# Shaping a nanobody against an oxidoreductase subunit

The target was subunit E of an NAD(P)H-dependent oxidoreductase from an Erysipelotrichaceae bacterium, or possibly one domain of it. Its site combined helices, loops and a little strand, with nonpolar side chains lying among charged and polar ones.

Target sequence: MNDEERSLLIKLITSYEDDFLGVDQTSLLACLKDIQATFGLIPEEALSLMSTQLKTSPAILRGLILRSPSLRTETKVHTITLCNGERCSNRGSEAFIRSVEKALGISVGSKTKDGRFELKTQRCLHRCEFGINVNIDASEHTQMTLEKLLSELKKI

Starting nanobody: EVQLQESGGGLVQAGGSLRLSCAASGSISGVEYMGWYRQAPGKQREVVAVIESDGTPYYVDSVKGRFTISRDNAKNTVYLQMNSLKPEDTAVYYCNVLYRTIKLTEEWGKGTLVTVSS

The predicted pose of the binder on its target:
């Protein structure tokens, strides 16, 4: 976000300071909607700026966005790459892929509803002899289980 | 996957006190915040107080100075101490939890009725 965009964002949030003296959800939601109308989405900087300027909880803002399907945040998409080659299939990769799809609620080739994760497959991750292999972005992981994968995703 | 159980509601005279509790059970790791909302008849559900994972509390202005939110992380329990209760505080009080497993998830309790008589 450049300096002109940041200044506009601060000015917009400032216009809500008189109408908001705490955790009034109506005013917070109106502010979030105005930000999205101006920028096309809700920039990550907006959450920290609103928290500071309007003296509110970041978690309240995240809850409002979660409950408001029309609002979109700036979210980095993390790519989870699952091995689907024949060598990996002999080690149970197909069943693993299905369990990951079920846990994330999406199919390979899709993103989670919150836009944080996407699933891809790749025929060879060059580690087939080390069990089930997964890349999370550039991070290489071997001997993966569903439980271990979900634990790693919670860290990011 | 997370279940919430509220307790502590009831009938109290104006000026009195009540203490609400909400225990979270199930797969509880990653709780980001716990809080209390309320819904009076004919009104929308509104936030009353929330407490962040680091213990930082936030209150709506109408309860500031009268209500205190706290949490016991070992028990995954949030409390709302309500003092100097007014008839305007009459509502169903709902426990709310935001937690993250692989995605941000919100859970609500069933609610506990607080009635403040004049």
């Amino acid at each position: 976000m450049n300096d002109e965009e940041r200044s506009l964002l601060i000015k917009l949030i400032t216009s809500y300071e008189d109408d908001f003296l705490g955790v009034d959800q109506t005013s917070l939601l109106a502010c979030l909607k105005d930000i999205q109308a101006t920028f096309g989405l809700i920039p990550e900087e907006a959450l920290s700026l609103m928290s500071t300027q309007l003296k509110t909880s970041p978690a309240i803002l995240r809850g409002l966005i979660l409950r408001s399907p029309s609002l979109r945040t700036e979210t980095k998409v993390h790519t989870i790459t699952l091995c689907n080659g024949e060598r990996c299939s002999n080690r149970g990769s197909e069943a693993f892929i299905r369990s990951v799809e079920k846990a994330l609620g999406i199919s390979v080739g899709s993103k989670t509803k919150d836009g944080r994760f996407e699933l891809k497959t790749q025929r060879c991750l060059h580690r087939c002899e080390f069990g089930i292999n997964v890349n999370i972005d550039a991070s290489e992981h071997t001997q993966m289980t569903l439980e271990k994968l979900l634990s790693e995703l919670k860290k990011i | 996957e997370v279940q919430l159980q509220e307790s502590g509601g009831g009938l109290v005279q104006a000026g009195g006190s009540l203490r609400l509790s909400c225990a979270a059970s199930g797969s509880i790791s990653g709780v980001e915040y716990m809080g209390w909302y309320r819904q009076a008849p004919g009104k929308q559900r509104e936030v009353v107080a929330v407490i962040e994972s680091d213990g930082t509390p936030y209150y709506v202005d109408s309860v500031k100075g009268r209500f205190t939110i706290s949490r016991d992380n070992a028990k995954n329990t949030v409390y709302l101490q309500m003092n100097s209760l007014k008839p305007e505080d009459t509502a169903v009080y709902y426990c709310n939890v935001l937690y993250r497993t692989i995605k941000l998830t919100e859970e609500w309790g069933k609610g506990t009725l607080v009635t403040v008589s004049s």

Every structure and outcome here was predicted by computer, and binding was never measured. Residues are numbered sequentially along each chain, without an antibody numbering scheme. Each step edited the running best, initially the starting nanobody, and was compared with it. The binder's variable loops are called CDR1, CDR2 and CDR3.

## Polar contacts of CDR2 and CDR3

Step 1 was E52D/R100N. In CDR2, binder Glu52 had hydrogen-bonded to target Ser57 and the backbone of Ala59, while Arg100 in CDR3 lay near the like charges of target Arg62 and Arg116. The pair was predicted to be harmless but no improvement, and it was not kept. Neither shorter side chain held a lasting contact. Relief from repulsion may have offset the lost hydrogen bonds, or neither change may have mattered much.

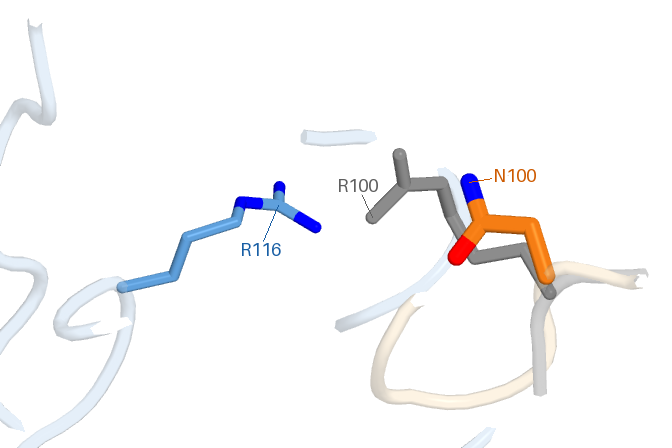
R100N is shown near target Arg116, with the old side chain gray, the new one orange and the target blue. Only one of the repeated predictions is pictured each time, with dashes for its possible hydrogen bonds; the description keeps to bonds found in a majority of the models.

Step 2, T101E, replaced a CDR3 threonine that only grazed target Lys154. The variant came out ahead in the prediction and became the running best. Glu101 lay against Lys154 and formed a salt bridge, suggesting that extra reach and a negative charge suited this spot. Binder Ile102 also gained contact with that lysine, binder Leu98 met target Gly63, and the backbone of binder Arg45 hydrogen-bonded to target Gln25. Binder Trp108 left target Arg67.

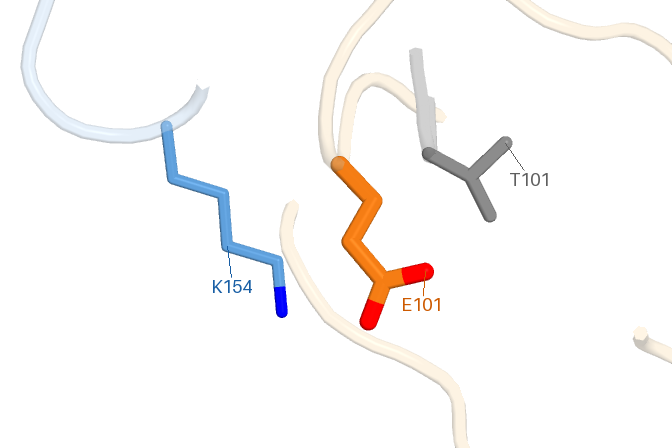
T101E is shown beside target Lys154.

## The middle of CDR3

Step 3 made I102T. Binder Ile102 had nestled against target Phe117, Leu150, Leu153 and Lys154, with its backbone hydrogen-bonded to target Arg116. The edit was predicted to be harmful and was dropped. The variant could not be placed reliably, so its contacts were unknown. Threonine is branched like isoleucine but smaller and polar, probably a poor match for this largely hydrophobic patch.

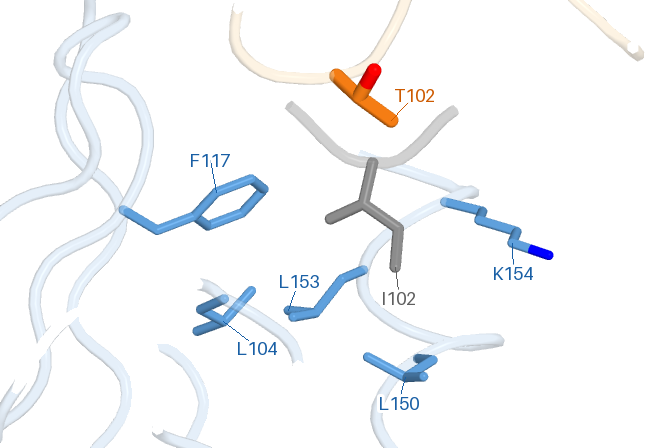
I102T is overlaid on the earlier pose, among target Leu104, Phe117, Leu150, Leu153 and Lys154.

In step 4, I102S/K103L changed that same isoleucine along with binder Lys103, which had rested on target Leu104 and Thr112. The pair came out far behind in the prediction and was discarded. No dependable binding arrangement emerged. Putting a small polar serine on the hydrophobic patch was a plausible cause, although the two edits could not be separated.

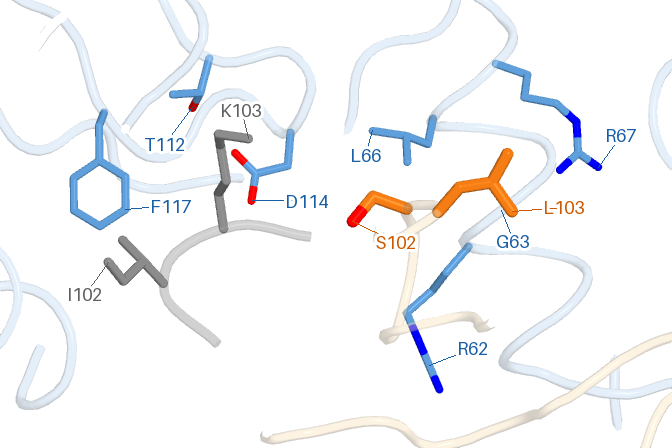
I102S/K103L is overlaid on the earlier pose, with target residues including Thr112, Asp114 and Phe117.

## The CDR3 base and the CDR2 flank

Step 5, E106D, shortened a glutamate near the end of CDR3 that had lain along target Arg67 and formed a salt bridge with it. In the prediction this variant fell behind, so Glu106 stayed. Its position on the target was uncertain. Aspartate keeps the charge but is one methylene shorter, which suggested that reach mattered here.

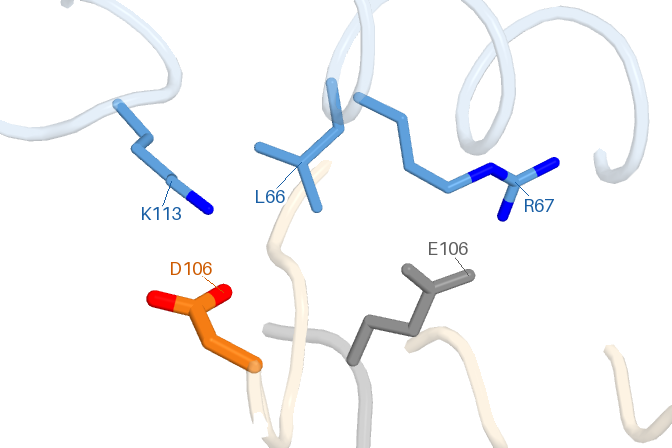
E106D is laid onto the earlier pose near target Leu66, Arg67 and Lys113.

Step 6 was Y58S, at a CDR2 tyrosine that had covered target loop residues Thr56 and Ser57. It was predicted to be harmful and was set aside. The modelled complex was too uncertain to read contacts from, but serine may simply have been too short to meet the target.

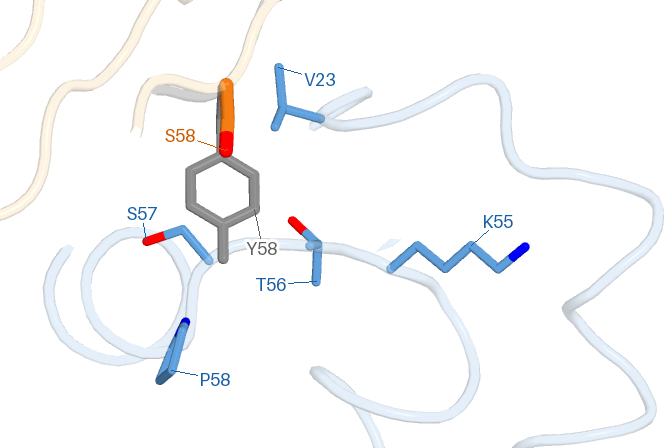
Y58S is laid onto the earlier pose near target Val23, Thr56 and Ser57.

## CDR3 and the surface around target Phe117

Step 7, K103V, replaced the binder lysine lying on target Leu104 and Thr112. This design came out far ahead in the prediction and became the running best, carrying Glu101 with it. Val103 sat against target Thr112, Asp114 and Phe117. A compact nonpolar side chain probably fitted here without the cost of confining a long, charged one.

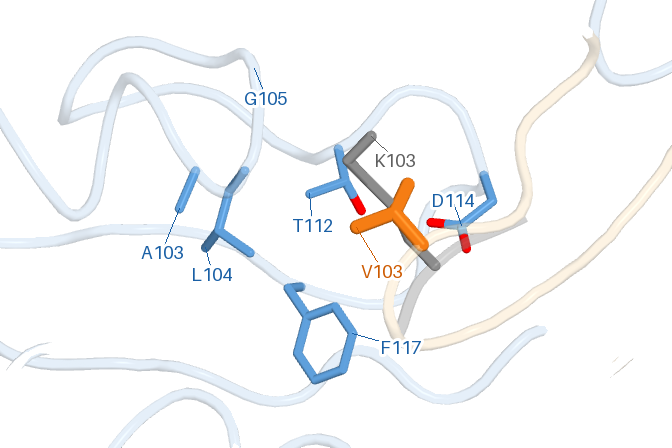
K103V is shown with target Leu104, Thr112, Asp114 and Phe117.

Step 8 combined R100Q/V103L. Binder Arg100 had been close to the positive charge of target Arg116, and Val103 had touched target Thr112, Asp114 and Phe117. The prediction put the pair behind, and it was not kept. Gln100 leaned on Arg116, while Leu103 kept valine's partners and added target Leu104. Binder Asp61 met target Leu21, but binder Leu98 lost target Gly63. These contacts did not readily explain the decline, and neither edit could be blamed alone.

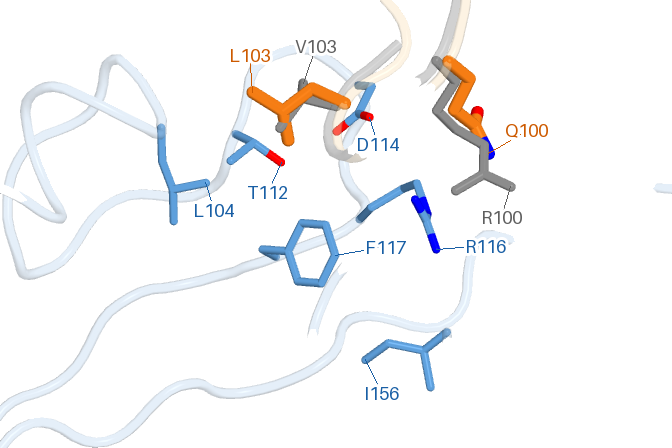
R100Q/V103L is shown with target Leu104, Thr112, Asp114, Arg116 and Phe117.

Step 9 was I102E, at the binder isoleucine touching target Phe117, Leu150, Leu153 and Lys154. Predicted to be very harmful, it was rejected. Of those partners Glu102 retained only Leu150, and binder Leu98 again lost target Gly63. A carboxylate is costly to strip of water, and the nearby lysine apparently did not compensate.

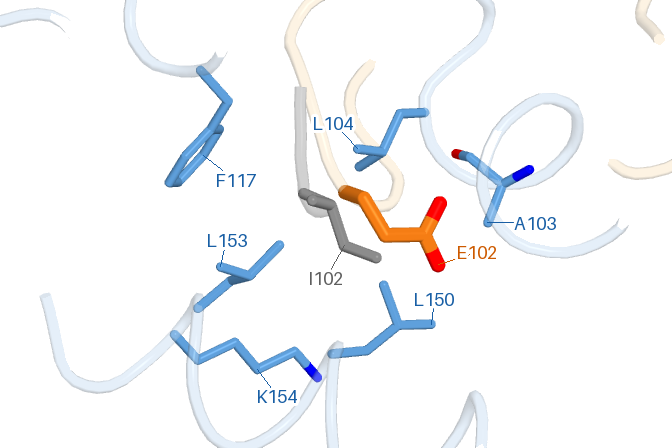
I102E is shown among target Leu104, Phe117, Leu150, Leu153 and Lys154.

## Contacts across the three loops

Step 10, Y33E, changed a CDR1 tyrosine that had rested on Ala59 and Ile60 in a target helix. The variant came out behind in the prediction and went no further. Glu33 kept Ala59 but lost Ile60, and binder Leu98 left target Gly63. Meanwhile binder Arg100 gained a salt bridge to target Asp114, and binder Trp108 regained target Arg67. Placing a charge on a nonpolar helix face probably outweighed those gains.

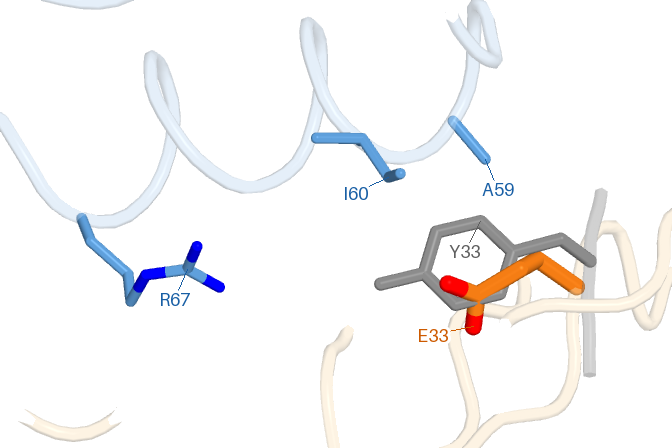
Y33E is shown with target Ala59, Ile60 and Arg67.

Step 11 made R100Q/V103K, altering the binder arginine near target Arg116 and the valine on target Thr112, Asp114 and Phe117. The prediction left this pair far behind, and the running best stood. Neither new side chain kept a stable contact. Binder Leu98 lost target Gly63, and binder Leu104 lost both its packing and its backbone hydrogen bond with target Asp114. Since step 8 had also carried Gln100, the steeper fall pointed to lysine being less suitable than leucine at position 103, perhaps because it unsettled the neighboring backbone.

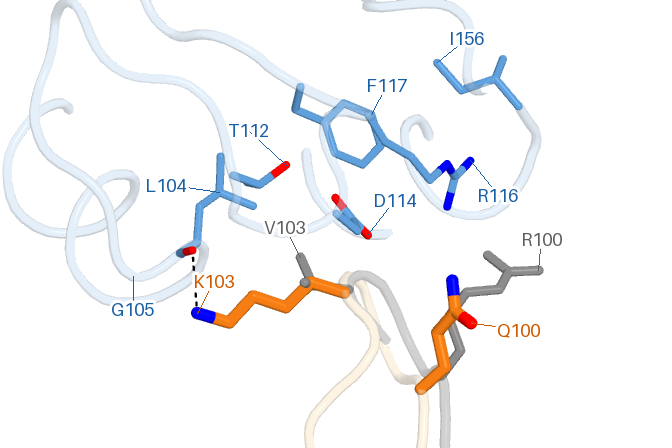
R100Q/V103K is shown with target Thr112, Asp114, Arg116 and Phe117.

Step 12, Y58F, removed the hydroxyl from the binder tyrosine on target Thr56 and Ser57. The two designs came out about level in the prediction, and tyrosine stayed. Phe58 touched the same residues, so the hydroxyl appeared to contribute little.

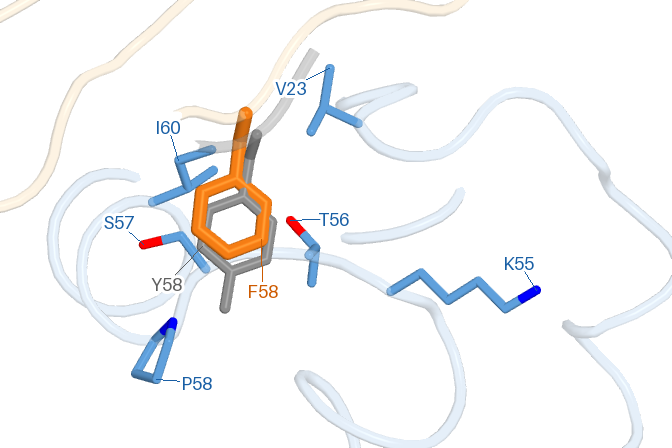
Y58F is shown near target Val23, Thr56, Ser57 and Ile60.

Step 13 was Y33L/Y58Q. Binder Tyr33 had contacted target Ala59 and Ile60, and binder Tyr58 had contacted target Thr56 and Ser57. Together the edits were predicted to be helpful, and both entered the running best. Leu33 held on to Ala59 and Ile60, Gln58 moved to target Val23, and binder Arg100 gained a salt bridge with target Asp114. Leucine plausibly preserved a nonpolar fit that glutamate could not, while glutamine had reach that serine lacked. Neither edit was tried alone, so the credit belonged to the pair.

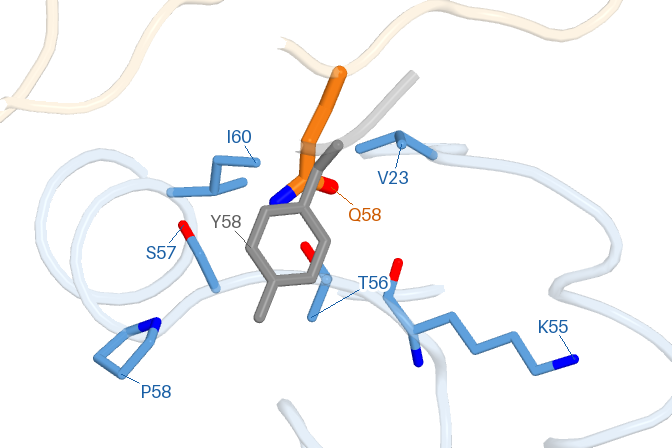
Y58Q is shown near target Val23, Thr56, Ser57 and Ile60.

## Side chains and backbone along CDR3

Step 14 made R100L/T105I. Binder Arg100 had bridged to target Asp114 while lying near target Arg62 and Arg116, and binder Thr105 had only brushed target Leu66. The pair was predicted to be strongly harmful and was dropped. It gave no trustworthy placement on the target. Losing the salt bridge may have cost more than easing the repulsion gained, though the bulkier Ile105 could also have been responsible.

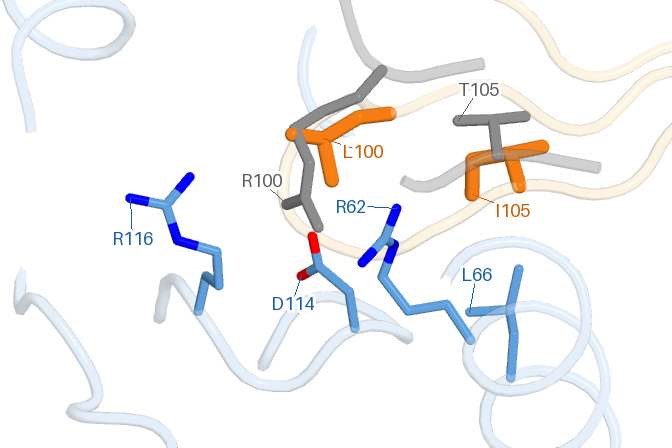
R100L/T105I is overlaid on the earlier pose with target Arg62, Leu66, Asp114 and Arg116.

Step 15, I102G, removed the binder side chain that sat among target Leu104, Phe117, Leu150, Leu153 and Lys154. Glycine came out far behind in the prediction, so isoleucine remained. Where the variant would sit was unclear. It presumably left the hydrophobic patch uncovered and may also have loosened the loop.

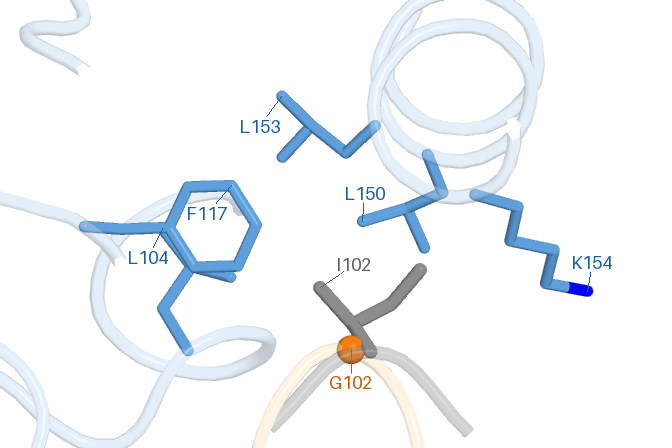
I102G is overlaid on the earlier pose among target Leu104, Phe117, Leu150, Leu153 and Lys154.

Step 16 was V103P, at the binder valine then touching target Leu104, Thr112 and Asp114. The edit was predicted to be very harmful and was not adopted. Pro103 touched only Asp114, and the binder shifted. Its Leu33 moved from target Ala59 and Ile60 to Arg62, and its Val50 lost target Ile60. Binder Tyr37 met target Gly63, and the backbone of binder Val47 hydrogen-bonded to target Gln25. Proline is close to valine in size, but its ring restricts the backbone, which probably disturbed the fit well beyond CDR3.

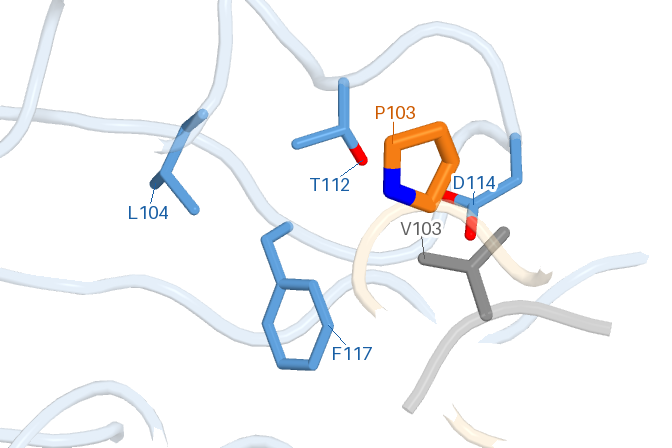
V103P is shown with target Leu104, Thr112, Asp114 and Phe117.

## The whole interface

The overall best was the design from step 13, carrying Y33L/Y58Q/T101E/K103V. It came out far ahead of the starting nanobody in the prediction, and its interface was modelled with confidence.

Final nanobody: EVQLQESGGGLVQAGGSLRLSCAASGSISGVELMGWYRQAPGKQREVVAVIESDGTPQYVDSVKGRFTISRDNAKNTVYLQMNSLKPEDTAVYYCNVLYREIVLTEEWGKGTLVTVSS

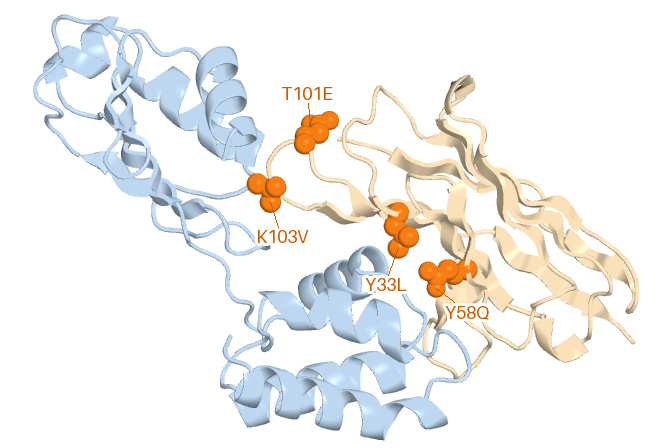
The final complex is shown with the target pale blue, the binder pale orange and the side chains that differ from the start as orange spheres.

The predictions favored a hydrophobic center in CDR3. Binder Ile102 covered the patch around target Phe117, Leu150 and Leu153, and every variant with a smaller, polar or charged residue there fell behind. Beside it, position 103 did best with a compact valine facing target Thr112 and Asp114.

Around that center, the predictions favored charges with enough reach: glutamate at binder position 101, near target Lys154, and at 106, against target Arg67. Binder Arg100 ended up paired with target Asp114, but it was never edited alone, so its importance stayed uncertain. Across the interface, the preferred combination was a nonpolar leucine at binder position 33, on target Ala59 and Ile60, with glutamine at 58 reaching target Val23. The binder changes to avoid, according to the predictions, were small or polar residues at 102, lysine or proline at 103, a shortened acid at 106, glutamate at 33 and serine at 58.